# Mutating a minibinder against a DNA base-flipping protein

The target is a DNA base-flipping protein from Chloroflexota.

Target sequence: MNFNERVHALVKRIPPGRVISYGRVAFMLGVPRGARAVGWALHALPAKSAVPWHRVVNAHGQISPRGEEHTPALQRALLEAEGVEFGLHEVIPQSFFVNDPSELLPEITPPTSG

Starting binder sequence: QYEEDYYDFAYSSRPISEEELALFRELADDPADLREMLRFDYRLGAFGGMSREEFERFLEQFQ

Computed backbone of the complex, before any changes:
Amino acid sequence: MNFNERVHALVKRIPPGRVISYGRVAFMLGVPRGARAVGWALHALPAKSAVPWHRVVNAHGQISPRGEEHTPALQRALLEAEGVEFGLHEVIPQSFFVNDPSELLPEITPPTSG
Amino acid sequence: QYEEDYYDFAYSSRPISEEELALFRELADDPADLREMLRFDYRLGAFGGMSREEFERFLEQFQ
Repeated sequence: MNFNERVHALVKRIPPGRVISYGRVAFMLGVPRGARAVGWALHALPAKSAVPWHRVVNAHGQISPRGEEHTPALQRALLEAEGVEFGLHEVIPQSFFVNDPSELLPEITPPTSG
Repeated sequence: QYEEDYYDFAYSSRPISEEELALFRELADDPADLREMLRFDYRLGAFGGMSREEFERFLEQFQ
């Protein structure tokens, strides 16, 4: 998989109601200096993508102010609908952050039996 | 606390570093993709006020 596909696959595993930073995504992919490239991979998504780009925020717990297609107002609304709360200065509390790979949803694989 | 200053931000208007630029070149699938990555960042101020003409000349190396 190329880098953008790897970003999308990892971001799909973030549980609803949780967030992760761009830098943490990059770190988990083995590209610790790749936070800016993660931002690009999410920016390039179409507006109707199933990838939950809204769950990625900056390391300060804030929404990026300059999205064109993925606007700050939309991101906030999607996060609030999932139960994320914005605290003082519009900062998402650390309790919402995914910091460890064990907190991610399982990869989507076809079930072998029911 | 967050891990490091390194993870302290992502997607920002600060100038792109030489290291970040080299990473974009390594990660892009083709030159057109790389040029679009760089145009996006130019709009956000990543090239320190480089003129549009200077920036387009800079992009010519990625064909």

All structures and binding effects described here come from computation, not from measurement.

## 1. Proline in the first helix

What happens when E3P replaces a glutamate near the start of the binder? Predicted binding stays about the same. Glu3 forms a salt bridge with the target's Arg24, while proline makes no lasting contact, so that bridge seems dispensable. The starting sequence remains the working design.

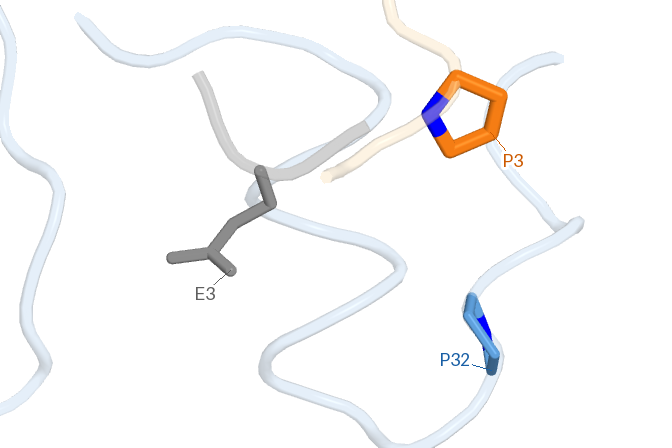
E3P near the target's Pro32, with the old binder overlaid on the new pose, the old side chain gray, the new one orange and target residues blue. Dashes in these pictures mark polar contacts in a single prediction; the discussion ignores those that don't recur across predictions.

## 2. The first helix and the following loop

How does the binder respond to D8I/R14E? The pair is predicted to weaken binding. Originally, Asp8 hydrogen-bonds to and rests against the target's His60, and the binder's Arg14 makes a backbone hydrogen bond to the target's Arg36 despite their like charges. The variant has no reliable pose, so neither mutation can be singled out.

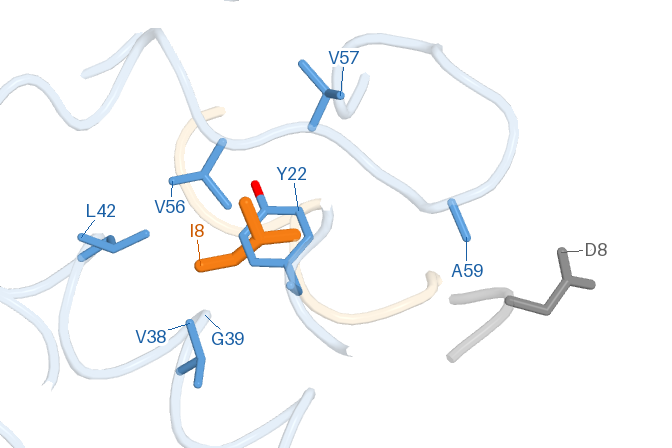
D8I overlaid on the earlier pose, among target residues including Tyr22, Val57 and Ala59.

## 3. Tyrosine to leucine

Does Y6L, in the first helix, make a difference? The prediction hardly moves. Tyr6 has no consistent partner, and leucine only grazes the target's Ala35 and Arg36. The binder's Phe9 also settles against Arg36, without evident benefit.

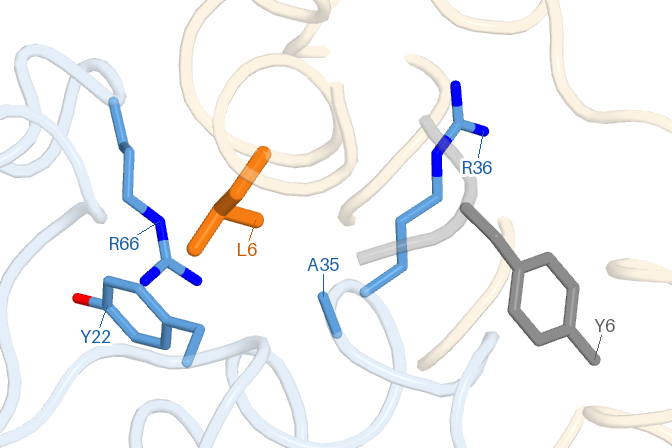
Y6L with the target's Tyr22, Ala35, Arg36 and Arg66, the old binder overlaid on the new pose.

## 4. A shorter acid and a larger loop residue

What about E3D/A10L? This design comes out level in the prediction. Asp3 loses the bridge to the target's Arg24, and Leu10 brushes the target's Arg66 where alanine had no stable contact. The pose shifts, bringing the binder's Tyr2 against Arg24. Once again, the bridge goes at no clear cost.

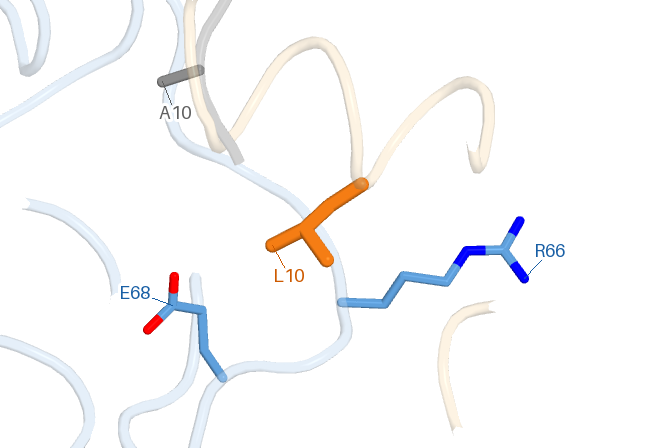
A10L beside the target's Arg66 and Glu68, the old binder overlaid on the new pose.

## 5. An amide in the third helix

What does F40N do? It is predicted to weaken binding. The binder's Phe40 lies against the target's Trp40 and His43, and with asparagine no dependable pose emerges. A small polar amide probably cannot replace the broad nonpolar face that phenylalanine offers those rings.

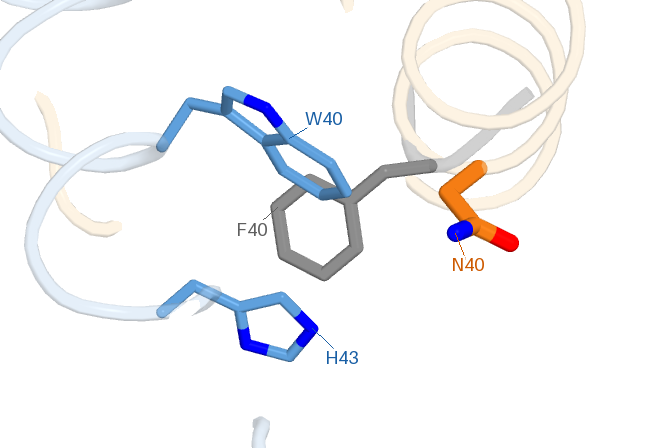
F40N beside the target's Trp40 and His43.

## 6. Two charges removed

How does E20A/R43Q fare? It comes out behind in the prediction, with its placement uncertain. Glu20, in the binder's second helix, had a salt bridge to the target's Arg36, while Arg43 in the third helix had no steady partner. The missing bridge is the likelier cause, though the mutations are not tested separately.

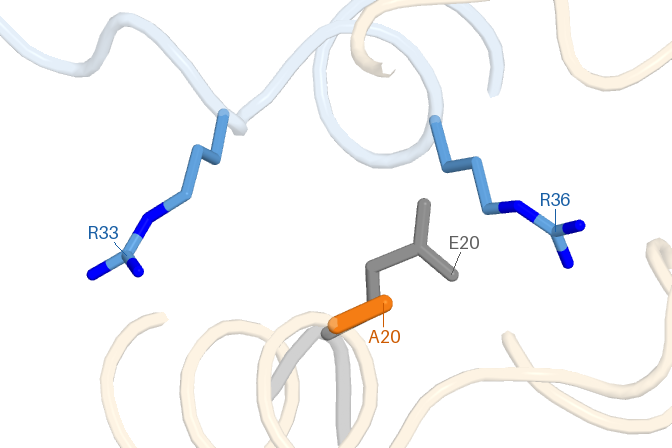
E20A with the target's Arg33 and Arg36.

## 7. A trimmed side chain and a reversed charge

Where does I16V/E19K leave the binder? Predicted binding weakens, and no pose is convincing. The loop residue Ile16 only skimmed the target's Arg36, but Glu19 in the second helix formed a salt bridge with the target's Arg33. Lysine could turn that attraction into repulsion, although valine may share the blame.

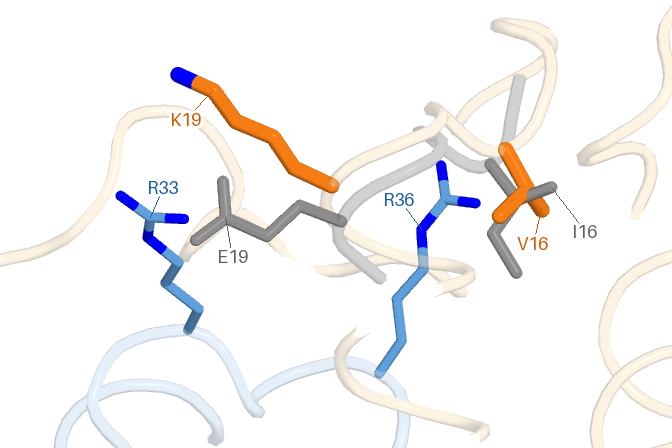
I16V/E19K with the target's Arg33 and Arg36.

## 8. One extra methylene

How much does D33E, in the third helix, change things? It is predicted to strengthen binding greatly. The binder's Asp33 has no lasting contact, whereas Glu33 both hydrogen-bonds to the target's Trp40 and packs against it. The charge is unchanged, so reach is the likely explanation: one more carbon brings the carboxylate to the tryptophan. This becomes the working design.

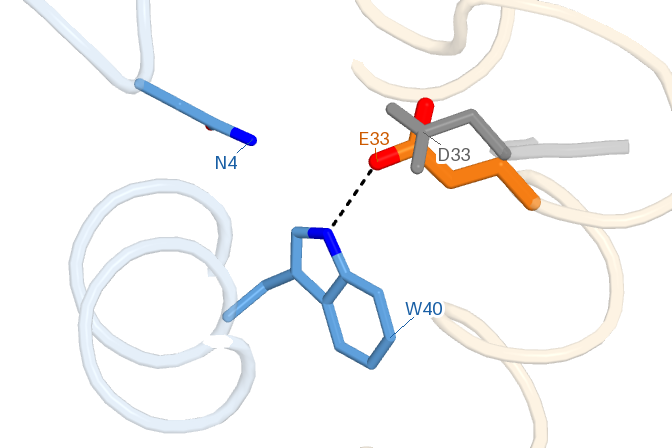
D33E with the target's Asn4 and Trp40.

## 9. Methionine in the second helix

What follows from F24M? Predicted binding is essentially unchanged. The binder's Phe24 rests on the target's Arg36 and Ala37, while methionine makes only glancing contact with Arg36. The binder's Leu23 gains packing against the target's Arg33, which may compensate. The working design keeps phenylalanine.

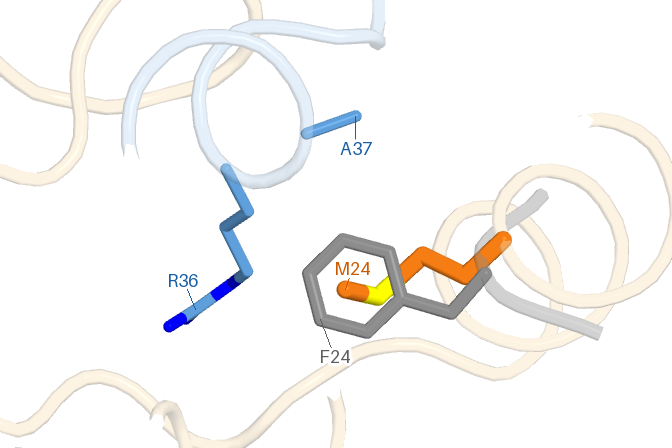
F24M beside the target's Arg36 and Ala37.

## 10. From acid to amide

Does E36Q alter the third helix's hold? The prediction shows no real difference. At binder position 36, glutamate and glutamine both lean on the target's Trp40. They are similar in size and shape, which suggests that this contact depends on packing more than charge.

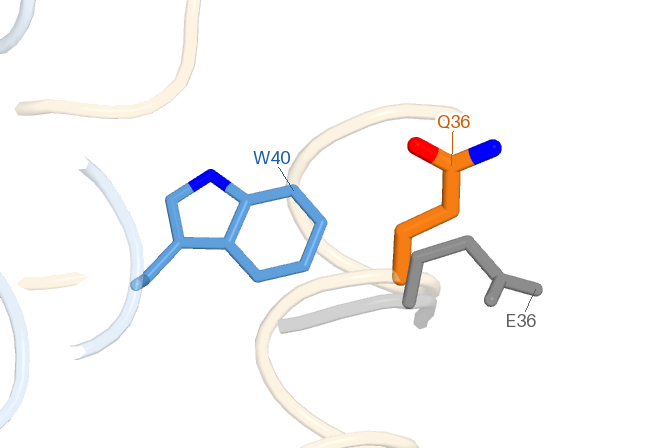
E36Q against the target's Trp40.

## 11. An added hydroxyl

What is the effect of F40Y? The design falls behind in the prediction. In the working design, the binder's Phe40 touches the target's Trp40, His43 and Arg66. Tyrosine keeps the first two but loses Arg66, and the pose shifts. Its hydroxyl may be hard to accommodate, so an aromatic ring alone appears insufficient.

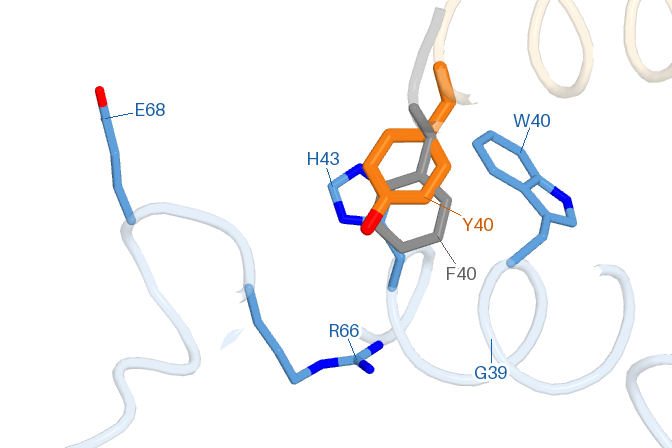
F40Y among the target's Gly39, Trp40, His43, Arg66 and Glu68.

## 12. Aspartate in the second helix

How does F24D compare? It is predicted to weaken binding. Aspartate trades the ring's packing on the target's Arg36 and Ala37 for a salt bridge to Arg36, and the binder's Arg14 no longer sits close to that like charge. Both electrostatic changes look helpful on paper. Since methionine is tolerated here, the loss of nonpolar bulk probably outweighs them.

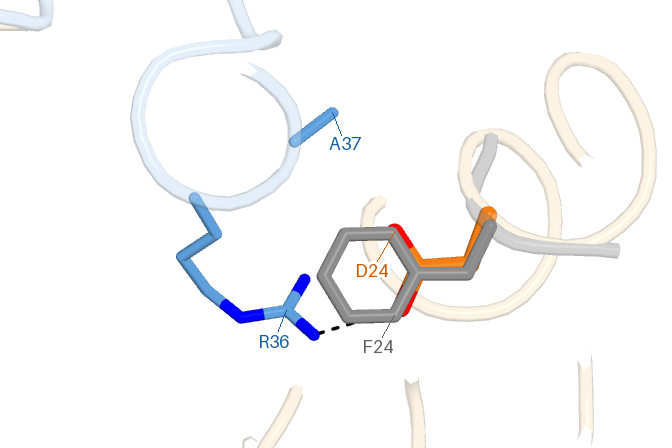
F24D with the target's Arg36 and Ala37.

## 13. Mutations in the second and third helices

What happens with F24M/D41F? The pair comes out far ahead in the prediction. Met24 packs on the target's Arg36, though without the old ring's contact to Ala37. Phe41 gives up aspartate's salt bridge with Arg36 and instead lies against both Arg36 and the target's Trp40. The pose shifts: the binder's Asp8 and Tyr11 gain hydrogen bonds to the target backbone at Gly23 and Gly39 respectively, and its Ala10 meets the target's Tyr22.

F24M alone was neutral, which points to Phe41, by itself or in cooperation with Met24. Arginine has a hydrocarbon stem and a flat head, both plausible surfaces for a ring. Both mutations join D33E in the working design.

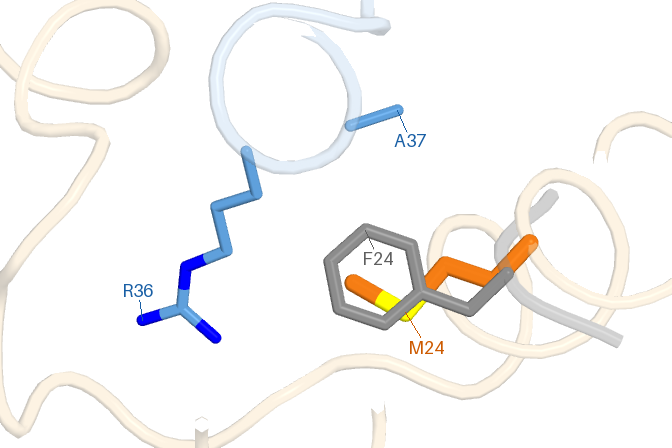
F24M, one of the two mutations, beside the target's Arg36 and Ala37.

## 14. Glutamine and serine

What does R14Q/F40S bring? Predicted binding weakens sharply. Gln14 keeps the loop's backbone hydrogen bond to the target's Arg36 and removes the like charge, but Ser40 loses the packing on the target's Trp40 and His43. As the pose moves, the binder's Tyr6 and Tyr7 gain contacts, while its Asp8 loses hydrogen bonds to the target's Gly23 and Ala59. Earlier results at binder position 40 make serine the main suspect, without isolating it.

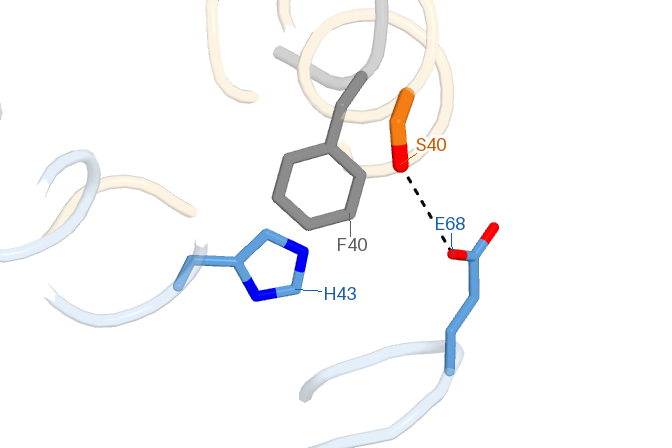
F40S near the target's His43 and Glu68, the old binder overlaid on the new pose.

## 15. Two shorter side chains

How does Y7H/E20D turn out? It roughly ties with the working design in the prediction. His7 loses tyrosine's hydrogen bond and packing with the target's Arg33. Asp20 gives up the bridge to the target's Arg36 and only brushes the two arginines, while the binder's Leu27 gains contact with the target's Val31. The contacts do not readily explain the tie, though keeping a negative charge at position 20 may help.

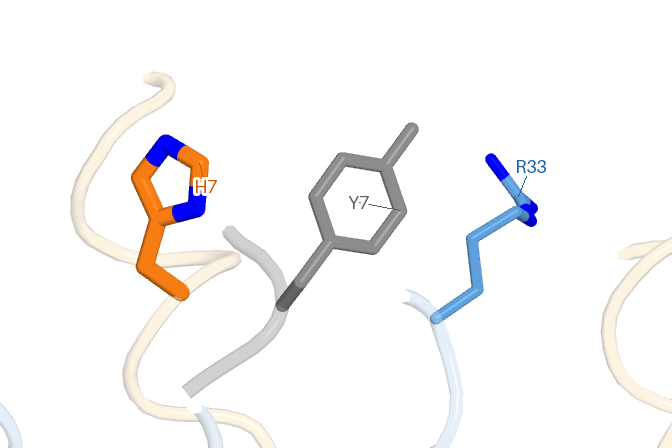
Y7H beside the target's Arg33.

## 16. A longer acid in the first helix

What does the extra carbon of D8E do? Predicted binding barely changes. The binder's Asp8 hydrogen-bonds to the target backbone at Tyr22, Gly23 and Ala59, and nestles against Tyr22, Asn58 and Ala59. Glutamate merely grazes the target's Ala35 and Asn58. The contacts leave unexplained why losing this network costs so little.

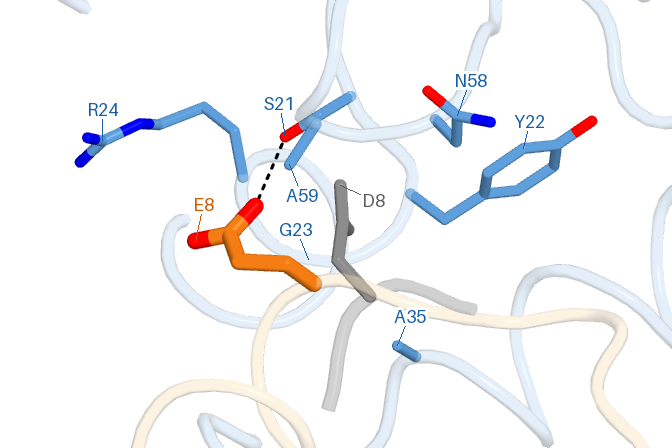
D8E among target residues including Tyr22, Gly23, Ala35, Asn58 and Ala59.

## 17. Tryptophan in the second helix

How does the interface take E20W? It is predicted to weaken binding severely. Glu20 had a salt bridge to the target's Arg36, and the tryptophan variant has no trustworthy pose. Because aspartate was tolerated without a full bridge, the likelier problem is lost negative charge, added bulk or both.

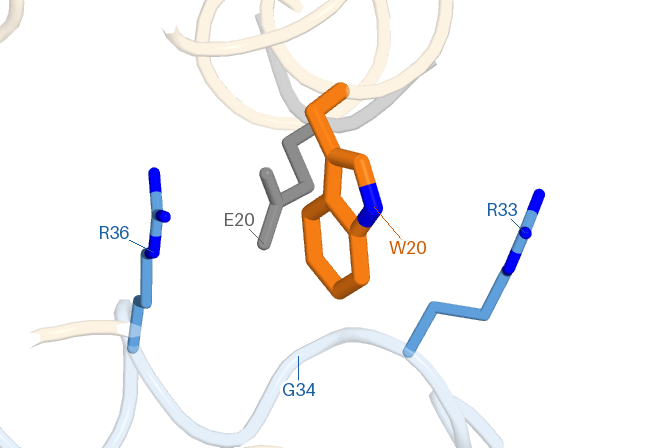
E20W near the target's Arg33, Gly34 and Arg36.

## 18. Asparagine and valine

And what of E3N/F40V? The design lands far behind in the prediction. Neither residue at binder position 3 holds a contact. Valine still touches the target's Trp40 and His43, but the binder's Asp8 loses hydrogen bonds to the target's Gly23 and Ala59, and its Met37 leaves the target's Ala37. Position 3 tolerated earlier mutations, so valine is the probable cause: it offers less surface than phenylalanine and suits a helix less well.

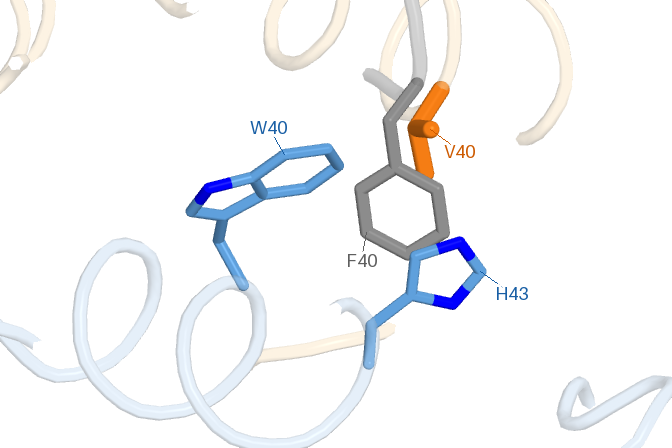
F40V against the target's Trp40 and His43.

## What the predictions favor

The best design overall is design 13, carrying F24M/D33E/D41F. It comes out far ahead of the start in the prediction, with a confidently modelled interface.

Final binder sequence: QYEEDYYDFAYSSRPISEEELALMRELADDPAELREMLRFFYRLGAFGGMSREEFERFLEQFQ

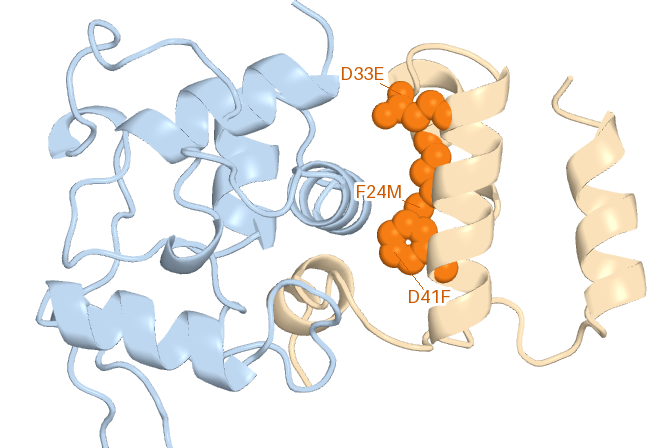
The final complex, with the target pale blue, the binder pale orange and the side chains that differ from the start as orange spheres.

The predictions favor surrounding the target's Trp40 with the binder's third helix. Position 33 prefers glutamate to the shorter aspartate, and in the final model it hydrogen-bonds to the target's Trp40 and Asn4. Position 36 accepts glutamate or glutamine, and Met37 adds packing. Position 40 calls for phenylalanine, as every design replacing it falls behind. Phenylalanine at 41, tested alongside Met24, spans the target's Trp40 and Arg36.

Around the target's Arg33 and Arg36, the predictions favor a mixture of charge and nonpolar surface: glutamate at binder position 19, an acid at 20, and methionine or phenylalanine at 24. The binder's first helix and following loop add hydrogen bonds, though positions 3, 6, 7 and 8 each tolerate some change.

The choices to avoid are small or polar residues at binder position 40, tryptophan at 20, aspartate at 24 and probably a positive charge at 19. On this target, a new salt bridge is not necessarily predicted to repay the packing it replaces.